Substitutions in a nanobody against a Paenibacillus DUF1934 protein

The target, a DUF1934 domain-containing protein from Paenibacillus or one domain of it: MSVWSPVKLQIHSVADGEKVNQQVVGEALRKGNALYIRYVEEEQLPGSEPIRNTVKITDHSVKLIRHGGVESEQTFEQGKRLPGFYRSPYSSFALSTDTKELSLSLSNLSGKISFSYDLYVFEEQSGQLSISIEIQEDQ

The starting nanobody: EVQLVESGGGLVQAGGSLRLSCVASGISIGLRTMAWYRQPPGNERDWVATIYGFLKEYADSVKGRFTVSRDNAKNTLYLQMNSLEPEDTATYYCWDGRSGIWGQGTLVTVSS

The two are predicted to dock like this:
Amino acid sequence: MSVWSPVKLQIHSVADGEKVNQQVVGEALRKGNALYIRYVEEEQLPGSEPIRNTVKITDHSVKLIRHGGVESEQTFEQGKRLPGFYRSPYSSFALSTDTKELSLSLSNLSGKISFSYDLYVFEEQSGQLSISIEIQEDQ
Amino acid sequence: EVQLVESGGGLVQAGGSLRLSCVASGISIGLRTMAWYRQPPGNERDWVATIYGFLKEYADSVKGRFTVSRDNAKNTLYLQMNSLEPEDTATYYCWDGRSGIWGQGTLVTVSS
């Protein structure tokens, strides 16, 4: 029976030169050929449900999934531009992410993932991002 | 503490343009969810536009005429308003989605 284990997460994001750092607690689970990480965003939008994140990591892929205040999915595979979506109470956006680099260094429930990409909204390039997540099992 | 200060409002003739600014202090606006609202005289505050990361969303009444943007180097959110109509007359407010803080507002009056 699969059991989620507590982890500490260090999330570093860079978007058009601006750096954002975040430390959160979350949970991790290995199931099949994937590592799943989930956490709730510390930031809550007024009048909205909290945004719950799930990160699915396979050998060559990272998928970001959001539920709650918004619904979204983005998939990252090195060298590929893959479709995604973002849905709010007032509209839906077709997204795609053109992943430039993807680096995974994981052992069991710990390690580091990093990826950088160009974001497209309805086929127009809207920005460039780099994200790294350090995962530390909290034993 | 978070502060948002709007500017750029004024009197403009129909068909004209204005650019509103919202300068933030106490935070970096970065990829935060931020929005513009407006309150027409005698009416409730209406949503106008939202920027979330790189996503931009507009009320139907302003699509194609208004553009939200930000300049992180100046820590400023903008609302470019083109082809203004008398119905756009309102006090315009900047809003930060993380703190829930509003600016003081800037009045836009569109004359026919």
């Amino acid at each position: 029976m699969s059991v989620w284990s507590p982890v500490k997460l260090q999330i570093h994001s860079v978007a058009d030169g601006e750096k954002v750092n975040q430390q959160v607690v979350g949970e991790a689970l290995r199931k099949g050929n994937a590592l799943y990480i989930r956490y709730v965003e510390e930031e809550q939008l007024p009048g909205s449900e909290p945004i719950r994140n799930t990160v699915k990591i396979t050998d060559h892929s990272v998928k970001l999934i959001r539920h709650g205040g918004v619904e979204s999915e983005q998939t990252f595979e090195q060298g590929k531009r893959l479709p995604g979506f973002y849905r709010s109470p007032y509209s839906s956006f077709a997204l795609s992410t053109d992943t430039k680099e993807l680096s995974l260094s994981l052992s069991n429930l710990s390690g580091k993932i990093s990826f950088s990409y160009d974001l497209y909204v309805f086929e127009e390039q809207s920005g460039q991002l780099s994200i790294s997540i350090e995962i530390q099992e909290d034993q | 503490e978070v502060q948002l200060v709007e500017s750029g409002g004024g009197l403009v003739q129909a068909g004209g343009s204005l650019r509103l600014s919202c300068v933030a202090s106490g935070i970096s606006i970065g990829l935060r969810t931020m929005a513009w609202y407006r309150q027409p005289p005698g009416n409730e505050r209406d949503w106008v536009a939202t920027i979330y990361g790189f996503l931009k969303e507009y009320a139907d009444s302003v699509k194609g005429r208004f553009t939200v943007s930000r300049d992180n180097a100046k820590n400023t959110l903008y609302l470019q308003m083109n082809s203004l109509e008398p119905e756009d007359t309102a006090t315009y407010y900047c809003w930060d989605g993380r703190s829930g803080i509003w600016g003081q507002g800037t009045l836009v009056t569109v004359s026919s």

The target's site includes strand residues Ala15, Val20, Tyr86, Ser88, Ser91, Phe93, Leu119, Val121 and Leu129, and a loop from Glu41 to Pro46. The nanobody meets the strands mainly through CDR2, and the loop through CDR1 and CDR3. Each chain is numbered sequentially, without an antibody numbering scheme. All structures and outcomes here are a model's predictions, plausible but untested by experiment.

What does K56L in CDR2 do to the starting design? Predicted binding is much stronger, making this the best design so far. Lysine and leucine alike only graze the target's Phe93. Elsewhere, the binder's Trp47 and Thr50 gain contact with target Pro46, and its Tyr52 hydrogen-bonds to target Glu41, so the benefit may be indirect.

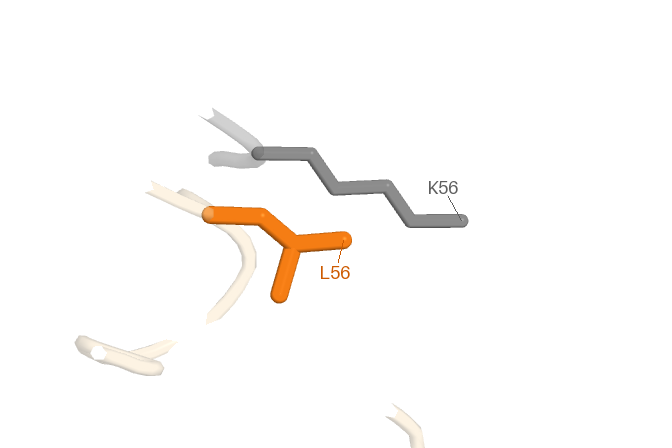
K56L, with the old side chain gray and the new one orange; target residues, blue in these close-ups, are too distant to appear here. These views use one predicted model apiece and draw its polar contacts as dashes; the discussion ignores those that don't recur across predictions.

What happens when G97A is added in CDR3? The variant is expected to be a much weaker binder. Glycine makes a backbone hydrogen bond with the target's Gln44, whereas alanine rests against Glu43 without that bond. The binder's Thr33 also loses its backbone bond to Glu43, suggesting that the added methyl group disturbs the fit to the loop in this setting.

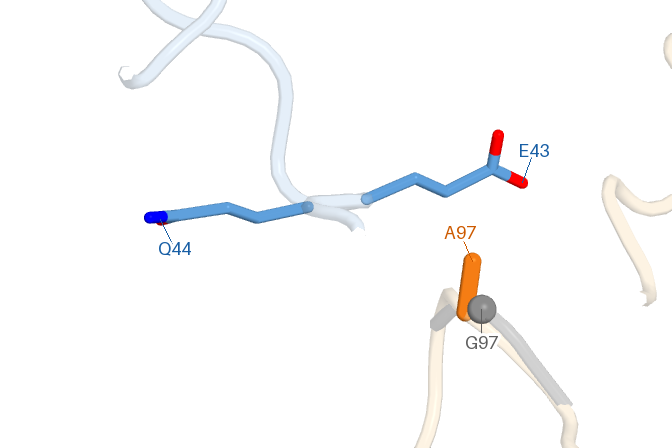
G97A beside target Glu43 and Gln44.

How does E57N in CDR2 fare? Predicted binding is much weaker. Glutamate hydrogen-bonds to the target's Tyr86, Ser88 and Ser91, while the shorter, neutral asparagine keeps only the bonds to the serines. This cluster of hydroxyls probably favors a carboxylate with glutamate's reach.

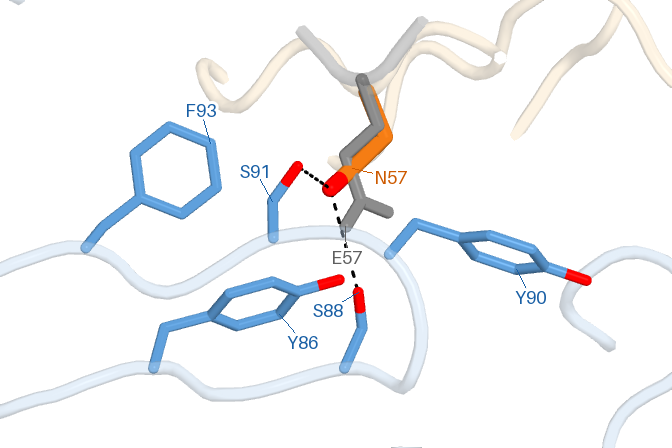
E57N with target Tyr86, Ser88, Tyr90, Ser91 and Phe93.

What comes of L31Y+Y52F+L56V, across CDR1 and CDR2? A much weaker binder is expected. Position 31 trades contact with the target's Val20 for Glu18, and position 56 still only brushes Phe93. Lacking tyrosine's hydroxyl, binder Phe52 stays against target Tyr86 but cannot hydrogen-bond to Glu41 or Arg66. That loss may matter, although no substitution can be singled out.

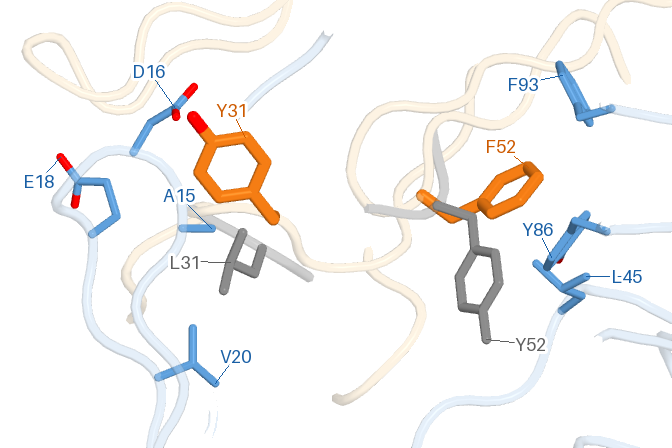
L31Y and Y52F near target Ala15, Glu18, Val20, Leu45 and Tyr86.

What about R32Y+Y52R+G97A, one substitution in each CDR? Predicted binding is stronger, and this becomes the best design so far. The binder's Tyr32 lies against target Val20, where arginine merely skimmed Glu43. Its Arg52 gives up the bonds to target Glu41 and Arg66 for a salt bridge with Glu43 and a hydrogen bond to Tyr86. Its Ala97 now touches Glu43 while keeping the backbone bond to Gln44. The credit belongs to the set, which shows that a substitution unfavorable alone can be accommodated when other residues change.

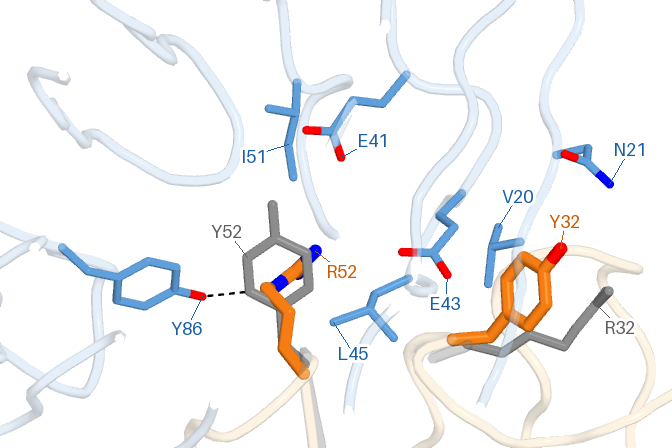
Y52R and R32Y near target Val20, Glu41, Glu43, Leu45 and Tyr86.

What does the charge reversal E57R do? The variant is expected to bind much more weakly, and the model cannot place it reliably on the target. Arginine is longer than glutamate and donates hydrogen bonds instead of accepting them, so it probably cannot take over at the target's Tyr86, Ser88 and Ser91.

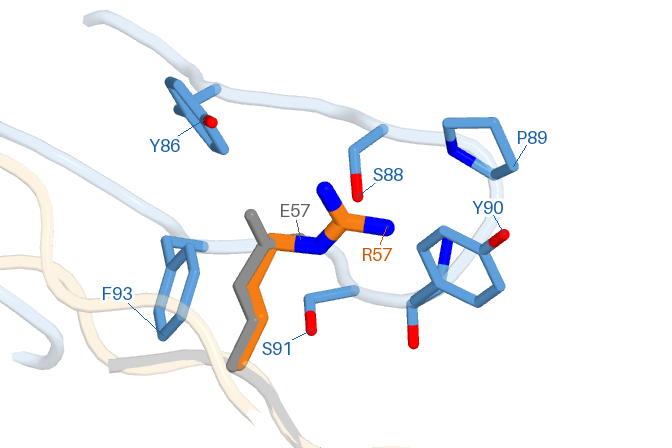
E57R laid onto the earlier design's pose, near target Tyr86, Ser88 and Ser91.

And E57I at the same position? Again predicted binding is much weaker, with no dependable arrangement of the complex. Isoleucine's side chain offers the target's hydroxyls no partner. All three replacements are consistent with a need for glutamate's carboxylate.

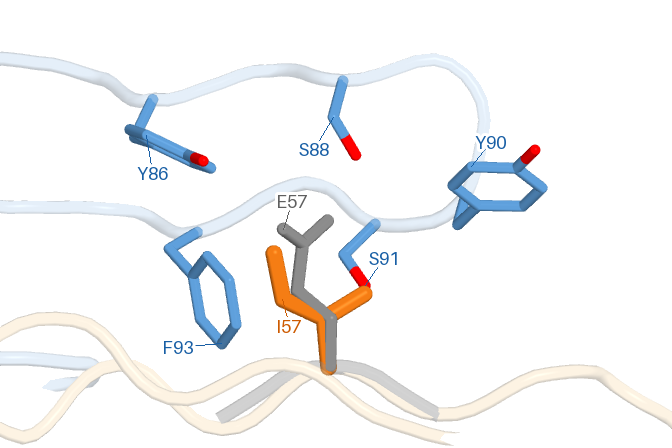
E57I laid onto the earlier design's pose, near target Tyr86, Ser88, Ser91 and Phe93.

How does S28N+Y32W+L55E turn out? It is expected to be a much weaker binder, and its position on the target is uncertain. Beforehand, binder Ser28 only grazes target Glu18, Tyr32 meets Val20, and Leu55 nestles against Tyr86, Phe93 and Val121. Putting a charge into that hydrophobic patch is a likely cause, though the trial does not isolate it.

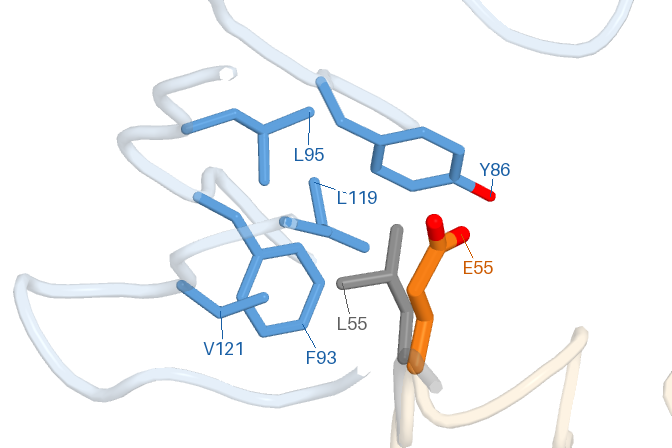
L55E laid onto the earlier design's pose, among target Tyr86, Phe93, Leu95, Leu119 and Val121.

What follows from L31D+Y32W+F54V? Predicted binding is weaker. The binder's Asp31 largely loses leucine's contact with target Ala15 and Val20, while Trp32 keeps Val20 and adds Gln22 and Glu43. Binder Phe54 lay against target Ala15, Asp16, Leu119, Ser126, Gly127 and Leu129, but valine reaches only Ser126. The lost hydrophobic contact at positions 31 and 54 plausibly outweighs anything tryptophan adds.

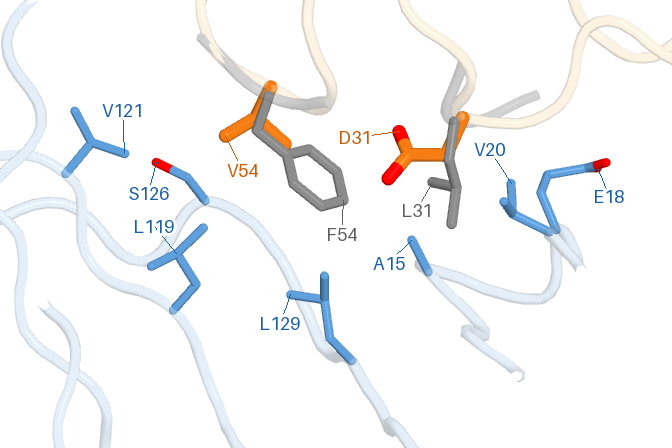
F54V and L31D near target Ala15, Val20, Leu119, Ser126 and Leu129.

What is the effect of T33G in CDR1? A much weaker binder is expected. Threonine bonds to the target's Glu43 through both backbone and side chain, and touches Leu45. Glycine keeps only the backbone bond, and its flexibility may further loosen the hold on the loop.

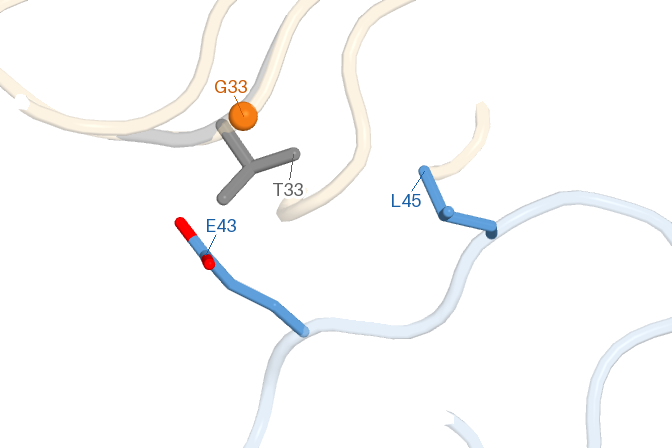
T33G beside target Glu43 and Leu45.

How does A35V in CDR1 compare? Predicted binding is weaker. Like alanine, valine scarcely meets the target's Leu45. However, binder Trp95 loses its bond to the backbone of target Gln44, Trp102 leaves target Pro46, and Arg52 sits near the target's like-charged Arg66. The extra bulk may be shifting its neighbors.

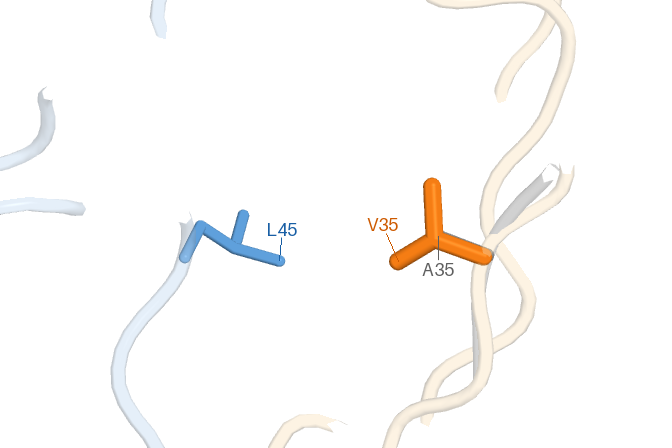
A35V near target Leu45.

What does T50V in CDR2 bring? Predicted binding is about the same. Swapping a hydroxyl for a methyl gives closer contact with the target's Leu45, while binder Arg52 loses its salt bridge to target Glu43. The effects may cancel, or both may be minor, and Thr50 stays.

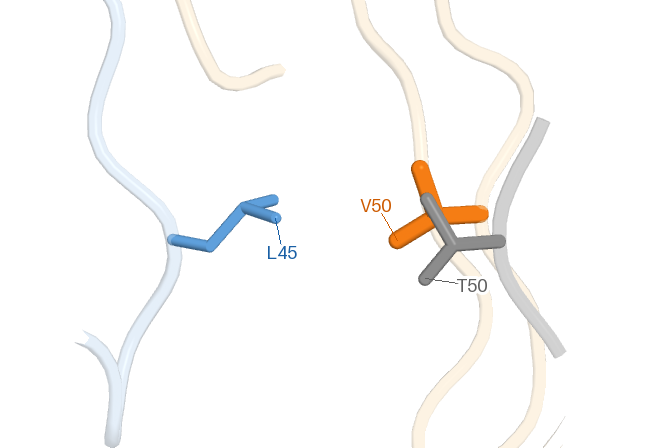
T50V beside target Leu45.

What happens with F54Y? The variant is expected to bind about as well, and is not carried forward. Tyrosine keeps the ring's contacts and adds a hydrogen bond to the target's Asp16. That bond may do little more than replace bonds to water, leaving the ring as the useful part.

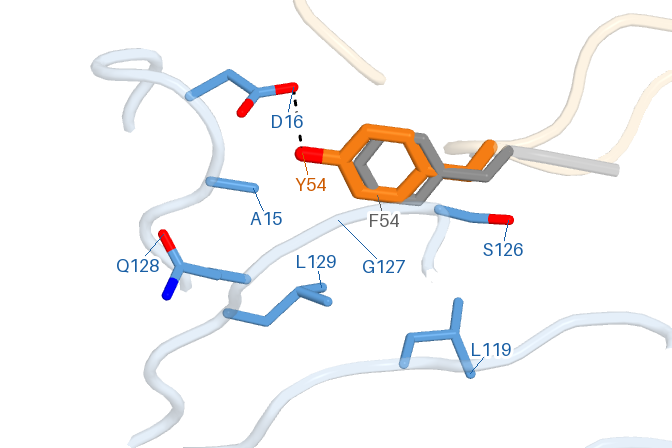
F54Y among target Ala15, Asp16, Leu119, Ser126, Gly127 and Leu129.

Returning to position 35, what does A35T do? It is expected to be a weaker binder. Threonine makes no lasting target contact, and binder Trp95 and Trp102 lose the same contacts with target Gln44 and Pro46 as with valine. Both replacements are branched and larger than alanine, pointing to size more than polarity.

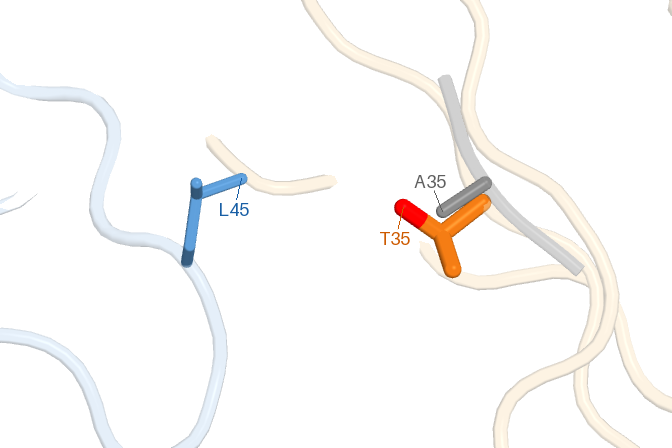
A35T near target Leu45.

How does W95T in CDR3 fare? Predicted binding is essentially unchanged, and tryptophan is kept. Threonine still touches the target's Pro46 but drops the bond to the backbone of Gln44. The binder's Ala35, Thr50 and Ala97 close in on target Leu45, perhaps compensating. Losing that bond is thus unlikely by itself to explain the results at position 35.

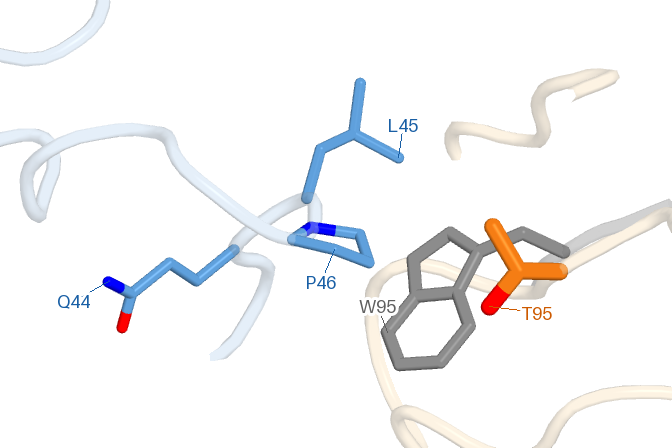
W95T with target Gln44, Leu45 and Pro46.

What does G100K in CDR3 do? Predicted binding is stronger, making this the best design so far. Glycine has no consistent target contact, and lysine only brushes Glu42 and Gln44. Contact with target Leu45 passes from binder Thr33 to Trp95, and binder Arg52 loses its salt bridge. These contacts do not explain the gain, though a positive charge may suit the target's acidic loop.

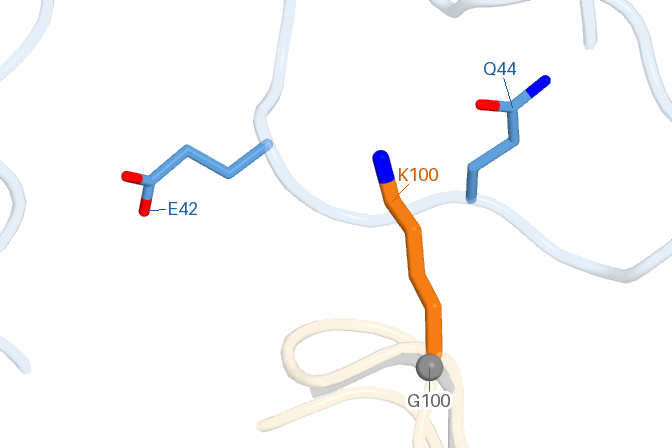
G100K near target Glu42 and Gln44.

The best design overall carries R32Y+Y52R+K56L+G97A+G100K. It has a confidently modelled interface and is expected to be a much stronger binder than the start.

Its sequence: EVQLVESGGGLVQAGGSLRLSCVASGISIGLYTMAWYRQPPGNERDWVATIRGFLLEYADSVKGRFTVSRDNAKNTLYLQMNSLEPEDTATYYCWDARSKIWGQGTLVTVSS

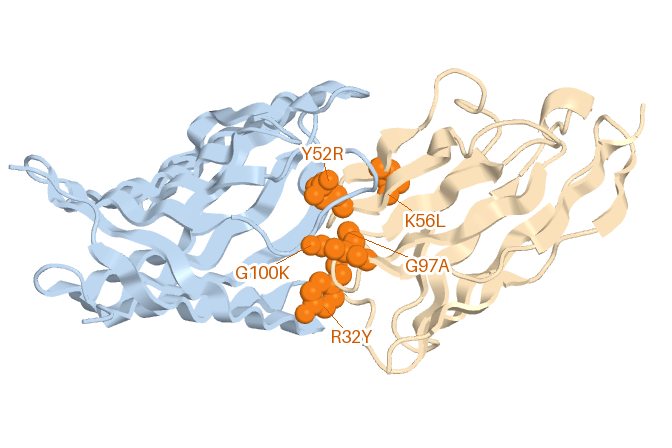
The final complex, target pale blue and binder pale orange, with side chains that differ from the start as orange spheres.

Against the target's strands, the predictions favor glutamate at binder position 57 for the hydroxyls of Tyr86, Ser88 and Ser91, and an aromatic ring at 54 between Ala15 and Leu129. On evidence from combined substitutions, they also favor leucine at 55 against target Tyr86, Phe93 and Val121, Leu31 and Tyr32 over target Val20, and a side chain at 52 that can hydrogen-bond, such as arginine. Leucine is preferred to lysine at 56, despite little direct contact.

Along the target's loop, the predictions favor binder Thr33 for Glu43, a backbone bond from position 97 to Gln44, a small alanine at 35, and lysine at 100. Positions 50 and 95 tolerate the replacements tried. The predictions argue against replacing Glu57, removing the side chain at 33, enlarging 35 or introducing Ala97 alone, and less certainly against shrinking 54 or placing acidic residues at 31 or 55.